The target is a DUF6894 domain-containing protein from Chelatococcus.

Target sequence: MRYYFHLSTGREIVLDDCGLERSDLDEVRIEVMQAIEELRDENPFANWDGWRFDVTDATGSRLFSVFLTTPLH

Starting antibody Fv, with heavy (HC) and light (LC) chains each numbered sequentially: VH: QVQLVQSGAEVKKPGASVKVSCKASGYRSEYYNRNWVRQATGQGLEWMGGMVPVPPNTGYAQKFQGRVTMTTNTAISTAYMELSSLRSEDTAVYYCVRLRHEKEGGGYVGWFDPWGQGTLVTVSS VL: QSVLTQPPSASGTPGQRVTISCSGSSSNFASYTVSWYQQLPGTAPKLLIYSNNKRASGVPDRFSGSKSGTSASLAIGGLQSEDEADYYCAAYDGNSQFDIVFGGGTRLTVL

Predicted complex (target, then binder):
Amino acid sequence: MRYYFHLSTGREIVLDDCGLERSDLDEVRIEVMQAIEELRDENPFANWDGWRFDVTDATGSRLFSVFLTTPLH
Amino acid sequence: QVQLVQSGAEVKKPGASVKVSCKASGYRSEYYNRNWVRQATGQGLEWMGGMVPVPPNTGYAQKFQGRVTMTTNTAISTAYMELSSLRSEDTAVYYCVRLRHEKEGGGYVGWFDPWGQGTLVTVSS
Amino acid sequence: QSVLTQPPSASGTPGQRVTISCSGSSSNFASYTVSWYQQLPGTAPKLLIYSNNKRASGVPDRFSGSKSGTSASLAIGGLQSEDEADYYCAAYDGNSQFDIVFGGGTRLTVL
């Protein structure tokens, strides 16, 4: 199944046009946490308050969301 | 692998402007920062400035403040560096680079990887 | 703005060990991290060493970096003719998004 990882504040959206093929949501959750870590390293001095990844399927239905301020441990 | 591909060489007259593009490839490349480093013929490397697209943040070297503008189009993973009021001493190869970070102790380490192939800008009358 | 000082040139013969220094005059240099870049003629610079002493992927272990106090060093052991290039150090202040500065570069000749 293809999953899409949109970056959002509720006012702004950076759409994921490509998505990733994954077999289950546990793999998708791992991907989201890695994406958060990578994005925080790309811009380490940013204020990420209110930013999140919205994970959707191909129809655009939101499956879950993770805030960029989530602890990475 | 991440790659940075820059626009082709340009020839300009003094007083003109130049805009160099830099397309990033790779997964999540729309988030990549781009920094710009130039090198005049037979000279060293000179940092010009950098830009992160999300959330947007830009920093310019004091030498270029007022003449340089760095922008991005995140939808196509492309950054732009525009240098105005060109002079003959602006003749250089302009490199697009990604500034990598890694957390270490209470701060960050940083380095440039990868580098774009470079864009020669020649300013001549 | 701070400038990192490198010798303008260095030389060695095949098989020898060569070191290239990089020194900063700023009192804050001790807290900065150093990276090293190789530029072969007519090409873009390439990362050799990051975080003072870590080799980039694909870089032979005969390249090594070190840093202490106000100085950093790149060492090239077992010198080969293909090592003839320009070498640049850069220093990054880990407290700011964009605070990085380059050394003046060292032209290495393999005799």
């Amino acid at each position: 199944m293809r999953y899409y990882f949109h970056l959002s504040t509720g006012r702004e959206i950076v759409l994921d046009d490509c998505g990733l093929e994954r077999s289950d949501l546990d793999e998708v959750r791992i991907e989201v946490m890695q994406a958060i870590e990578e994005l925080r390293d790309e811009n380490p001095f940013a204020n990420w308050d209110g930013w999140r990844f919205d994970v959707t399927d191909a129809t655009g239905s939101r499956l879950f969301s993770v805030f960029l301020t989530t602890p990475l441990h | 692998q991440v790659q940075l591909v820059q626009s082709g060489a340009e020839v300009k007259k003094p007083g003109a402007s130049v805009k160099v593009s830099c397309k990033a490839s790779g997964y999540r490349s729309e988030y990549y920062n781009r920094n710009w480093v130039r090198q005049a013929t037979g000279q060293g490397l000179e940092w010009m400035g950098g830009m992160v697209p999300v959330p947007p943040n830009t920093g310019y070297a004091q030498k270029f403040q007022g003449r340089v503008t760095m922008t991005t189009n995140t939808a196509i993973s492309t950054a732009y560096m525009e240098l105005s009021s060109l002079r003959s001493e602006d003749t250089a190869v302009y490199y697009c680079v990604r500034l990598r970070h890694e957390k270490e102790g209470g701060g960050y380490v940083g380095w440039f990887d990868p580098w774009g192939q470079g864009t020669l800008v020649t300013v001549s009358s | 703005q701070s400038v990192l000082t490198q010798p303008p040139s260095a030389s060695g013969t095949p098989g020898q060990r060569v070191t290239i220094s990089c020194s900063g005059s700023s009192s804050n240099f001790a807290s900065y991290t150093v990276s090293w870049y190789q530029q072969l003629p007519g090409t873009a610079p390439k990362l050799l060493i990051y975080s003072n002493n870590k080799r980039a992927s694909g870089v032979p272990d005969r390249f090594s970096g070190s840093k202490s106090g106000t100085s950093a060093s790149l060492a090239i052991g077992g010198l080969q003719s293909e090592d003839e290039a320009d070498y640049y150090c850069a220093a990054y202040d880990g407290n700011s998004q964009f605070d990085i500065v380059f050394g003046g570069g060292t032209r290495l000749t393999v005799l």

All structures and binding outcomes described here are computed predictions, not measurements.

## Variant 1

Mutating Q to Y at LC position 97 is predicted to be harmful relative to the starting design, the first reference. In CDR-L3, Q97 packs against target F45. Tyrosine extends this packing to target N43 and P44 and hydrogen bonds to N43 and the E42 backbone. However, HC R28 loses its salt bridge to target E38, which may outweigh the local gains.

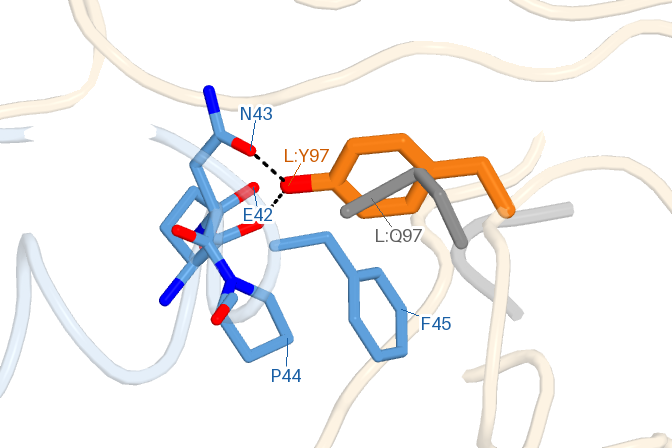
LC Q to Y at position 97 near target E42, N43, P44 and F45, with the old side chain gray, the new one orange and target residues blue. Only one of the repeated predictions is pictured each time, with dashes for its possible hydrogen bonds; the text goes by what most predictions agree on, which may be fewer bonds.

## Variant 2

R to T at HC position 98, in CDR-H3, is predicted to be harmful. Threonine, short and neutral, cannot keep the salt bridge to target E42. HC R100 takes it over and HC H101 bonds to the E42 backbone, but hydrogen bonds from HC N33 to E42 and HC P55 to target N43 disappear. R98 thus appears to support a wider polar network.

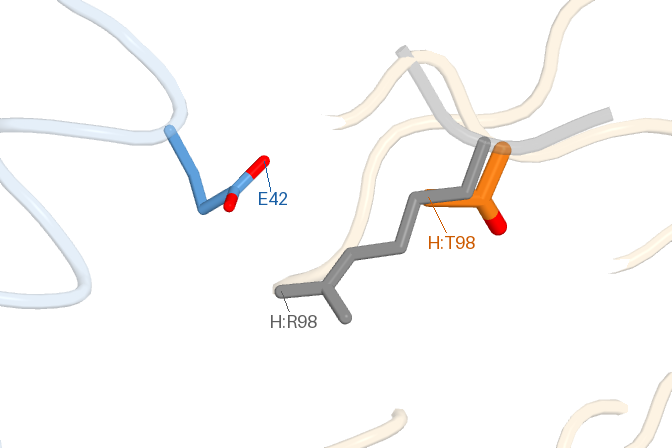
HC R to T at position 98, with target E42.

## Variant 3

Together, P to D at HC position 56 and H to Y at HC position 101 are predicted to be harmless, leaving binding about the same. Neither residue at 56 makes steady target contact. Y101 gives up histidine's hydrogen bond to the target D41 backbone and packs on F45 as well as P44. HC R28 also loses its bridge to target E38, so added packing may offset polar losses. The reference is unchanged.

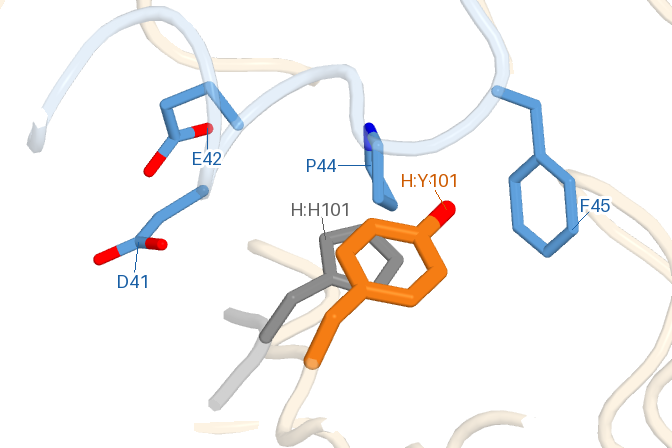
HC H to Y at position 101, with target D41, E42, P44 and F45.

## Variant 4

E to A at HC position 30, in CDR-H1, is predicted to be helpful. The glutamate only grazes target V14 and L15, and alanine makes no steady contact, but HC Y27 now packs against and hydrogen bonds to target D16. Removing a negative charge near target D16 and D17 plausibly relieves repulsion. This variant becomes the reference.

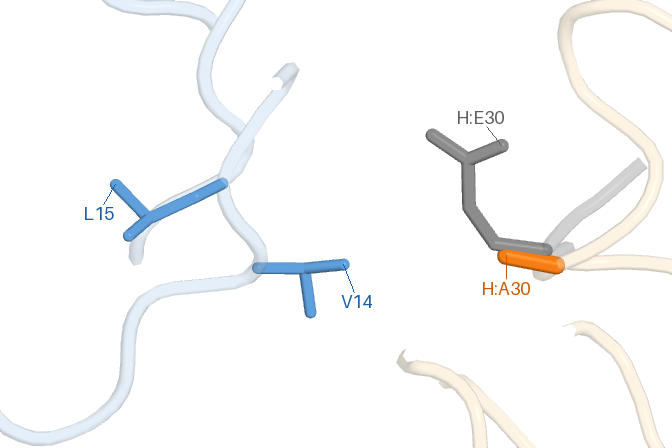
HC E to A at position 30, with target V14 and L15.

## Variant 5

The mutation P to M at HC position 55, in CDR-H2, is predicted to be harmful. Proline packs against target A46, W48 and W51, and its backbone hydrogen bonds to N43. Methionine keeps all of this and also reaches target N47, so the contacts do not explain the result. Proline's rigid ring may help shape the loop.

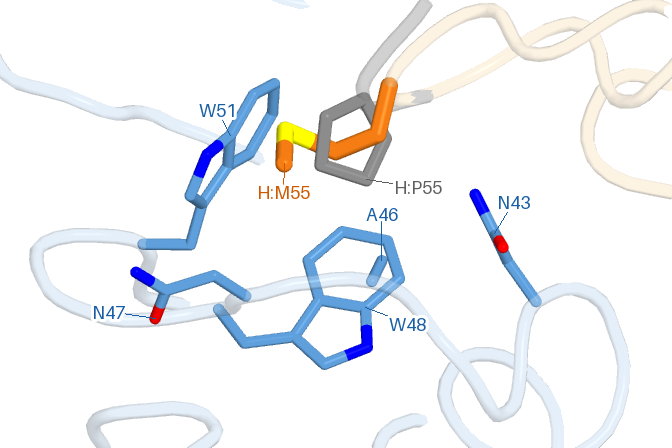
HC P to M at position 55, with target N43, A46, N47, W48 and W51.

## Variant 6

Combining R to Q at HC position 28 with Y to R at HC position 32 is predicted to be very harmful. In CDR-H1, R28 forms salt bridges to the target's helical E31 and E38, and neutral glutamine loses both. R32 keeps tyrosine's packing on target E42 and bridges to E38 and E42, while HC Y27 loses target D16. Relocating the positive charge apparently fails to compensate, though neither mutation is tested alone.

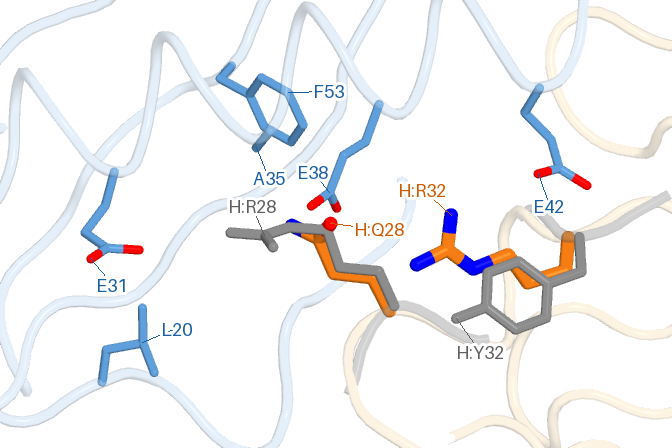
HC R to Q at position 28 and Y to R at position 32, with target L20, E31, A35, E38, E42 and F53.

## Variant 7

R to Y at HC position 28, with S to M at LC position 96, is predicted to be harmful. Y28 retains packing on target A35 but forms neither salt bridge. LC residue 96 only brushes target F45 before and after, and LC Q97 gains a hydrogen bond to target N43. The missing charge at 28 is the likelier cause.

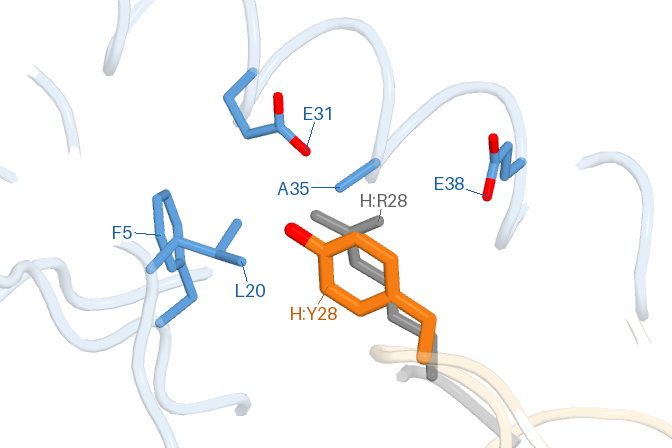
HC R to Y at position 28, with target F5, L20, E31, A35 and E38.

## Variant 8

The pair Y to F at HC position 32 and R to Y at HC position 98 is predicted to be strongly harmful. F32 no longer packs on target E42. Y98 packs against E42 and hydrogen bonds to it, probably a poor substitute for a salt bridge. HC Y27 also loses target D16. The mutations' separate effects are unresolved.

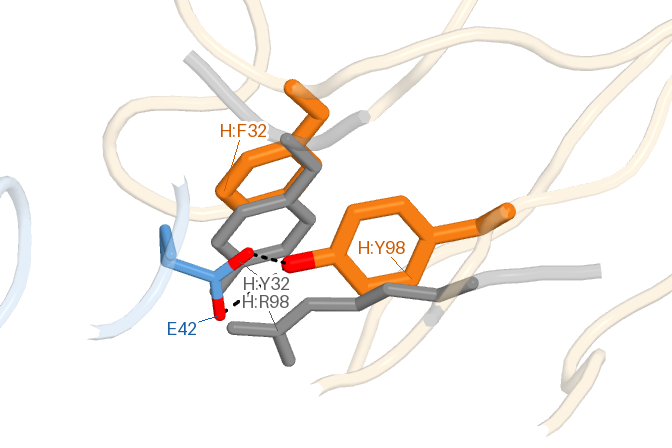
HC Y to F at position 32 and R to Y at position 98, with target E42.

## Variant 9

R to G at HC position 98 plus Y to D at HC position 108 is predicted to be severely harmful. In the reference, these CDR-H3 residues bridge to target E42 and pack on target P44, respectively. The variant cannot be placed reliably on the target, so its contacts are unknown. Removing a positive charge and adding a negative one plausibly suits this acidic surface poorly.

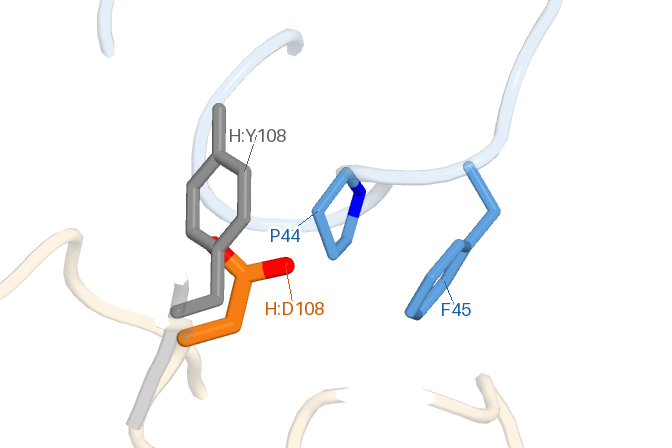
HC Y to D at position 108, with target P44 and F45.

## Variant 10

Mutating Y to H at HC position 27 and S to D at LC position 96 is predicted to be harmful. Y27 hydrogen bonds to target D16 and lies against the loop residues D16, C18, G19 and L20. The smaller histidine retains only L20. LC residue 96 remains marginal to target F45, so lost coverage of the loop is the more evident explanation.

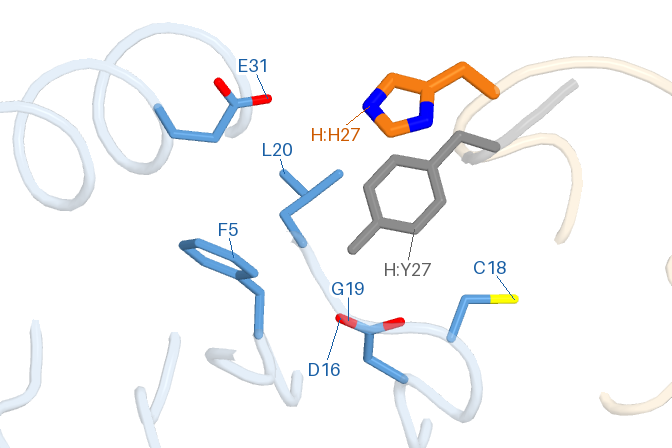
HC Y to H at position 27, with target F5, D16, C18, G19, L20 and E31.

## Variant 11

On its own, Y to M at HC position 108 is predicted to be harmless, with little change in binding. Methionine preserves tyrosine's packing on target P44 and adds F45, suggesting that a flexible nonpolar side chain suffices in this setting. The mutation is not carried forward.

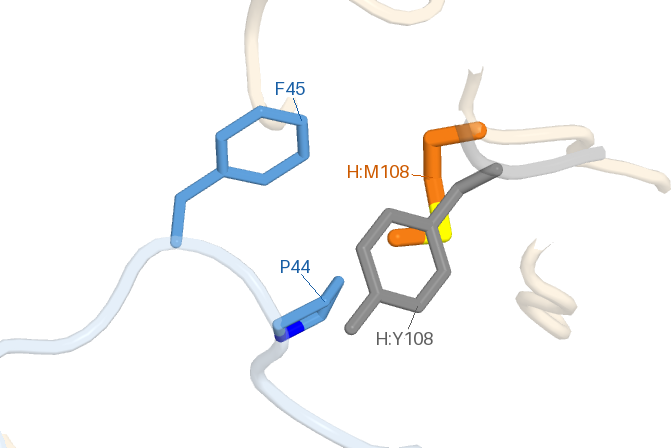
HC Y to M at position 108, with target P44 and F45.

## Variant 12

P to S at HC position 55, paired with S to N at LC position 96, is predicted to be very harmful. S55 keeps the backbone hydrogen bond to target N43 and packing on W48, but loses A46 and W51. LC residue 96 still hardly meets target F45. Small, polar serine probably offers neither proline's rigidity nor its nonpolar surface.

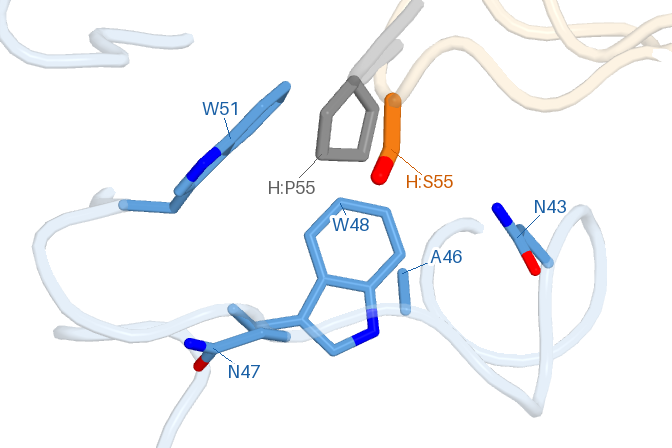
HC P to S at position 55, with target N43, A46, N47, W48 and W51.

## Variant 13

Jointly, V to Q at HC position 52 and P to F at HC position 56, both in CDR-H2, are predicted to be helpful. The longer Q52 packs on target A46 in addition to N43, while residue 56 remains without steady contact. HC N33 and H101 gain hydrogen bonds to the target E42 backbone, and HC P55 loses its bond to N43. The loops may seat better, but neither mutation can be credited alone. Both enter the reference.

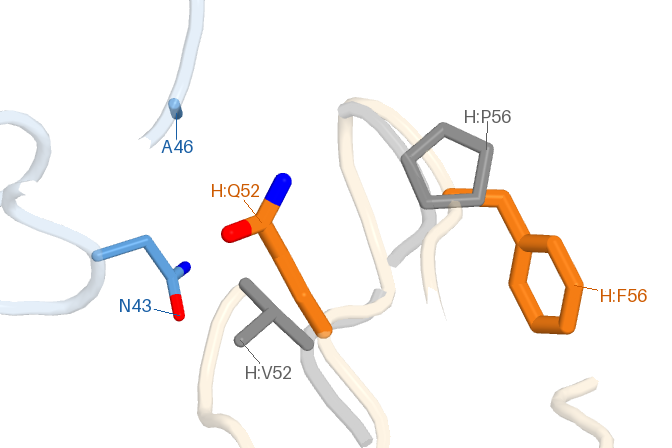
HC V to Q at position 52 and P to F at position 56, with target N43 and A46.

## Variant 14

V to Y at HC position 54 with P to V at HC position 55 is predicted to be strongly harmful. Both original residues pack on target W48 and W51. Y54 instead contacts target L7 and V14, and V55 contacts A46 and W48, so neither covers W51. HC Y27 also loses target D16 and C18. Added bulk and lost rigidity may both disturb the fit.

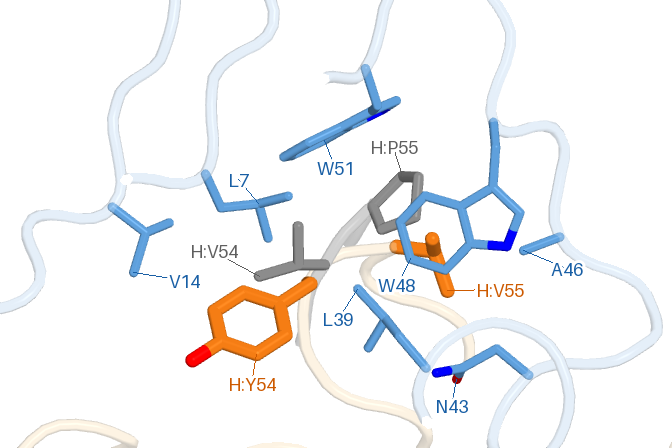
HC V to Y at position 54 and P to V at position 55, with target L7, V14, L39, N43, A46, W48 and W51.

## Variant 15

The combination of A to K at HC position 30 and E to K at HC position 102 is predicted to be helpful. Where alanine only grazes target V14, K30 packs against it, hydrogen bonds to the L15 backbone and forms a salt bridge with D17. CDR-H3 residue 102 has no steady contact in either form, although its charge reversal may suit the acidic target. HC Q52 replaces H101 in bonding to the target E42 backbone, and the HC V54 backbone bonds to N43. The contacts point to K30 without isolating its effect. This variant becomes the reference.

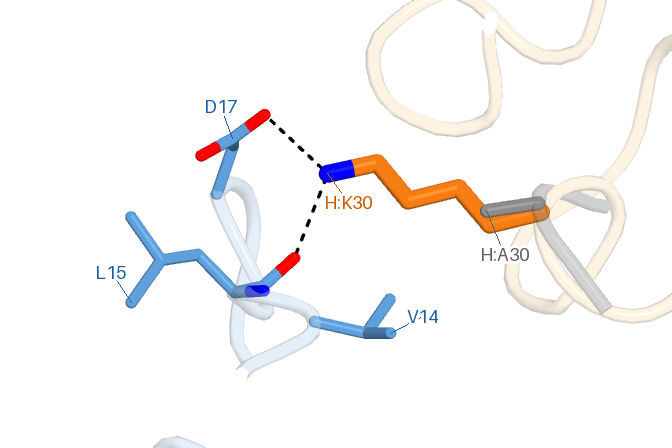
HC A to K at position 30, with target V14, L15 and D17.

## Variant 16

Y to M at HC position 108, now with S to P at LC position 96, is predicted to be harmful. In this reference, Y108 packs on target D41 and P44 and hydrogen bonds to D41, whereas methionine keeps only P44. LC P96 packs on target F45 as LC Q97 loses that contact, and HC N33 loses its bond to the target E42 backbone. The contrast with variant 11 could reflect tyrosine's added role, the proline, or both.

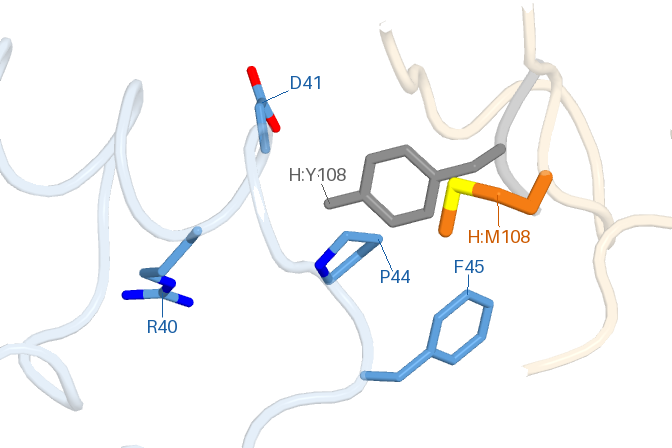
HC Y to M at position 108, with target R40, D41, P44 and F45.

## Final design

Variant 15 is the best design, with a confidently modelled interface and far better predicted binding than the start. It carries four HC mutations: E to K at position 30, V to Q at 52, P to F at 56 and E to K at 102.

Final sequence: VH: QVQLVQSGAEVKKPGASVKVSCKASGYRSKYYNRNWVRQATGQGLEWMGGMQPVPFNTGYAQKFQGRVTMTTNTAISTAYMELSSLRSEDTAVYYCVRLRHKKEGGGYVGWFDPWGQGTLVTVSS VL: QSVLTQPPSASGTPGQRVTISCSGSSSNFASYTVSWYQQLPGTAPKLLIYSNNKRASGVPDRFSGSKSGTSASLAIGGLQSEDEADYYCAAYDGNSQFDIVFGGGTRLTVL

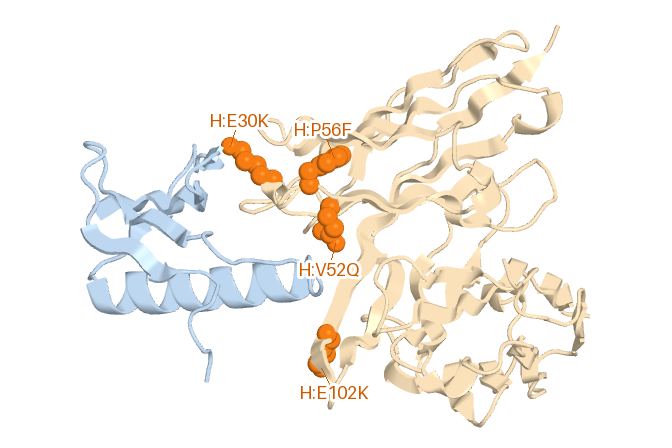
The final complex, with the target pale blue, the binder pale orange and side chains that differ from the start as orange spheres.

## What the target wants

The predictions favor long, positively charged side chains facing the target's acids: HC R28 at E31 and E38, HC K30 at D17, and HC R98 at E42. Target E42 is a hub, also engaged by HC Y32, N33 and Q52.

Around these charges, the favored designs keep tyrosine at HC 27 on the target's D16–L20 loop and at HC 31 on L7, V14 and L39. Compact, nonpolar HC V54 and P55 cover target W48 and W51. HC H101 and Y108 meet target D41 and P44, and LC Q97 rests on F45. HC 101 and 108 tolerate substitution in earlier references.

The predictions disfavor an acid at HC 30, tyrosine at LC 97, and variants that replace either arginine, Y27 or P55, although much of this evidence comes from paired mutations. Extra contacts alone do not ensure better predicted binding, particularly when an existing salt bridge is lost.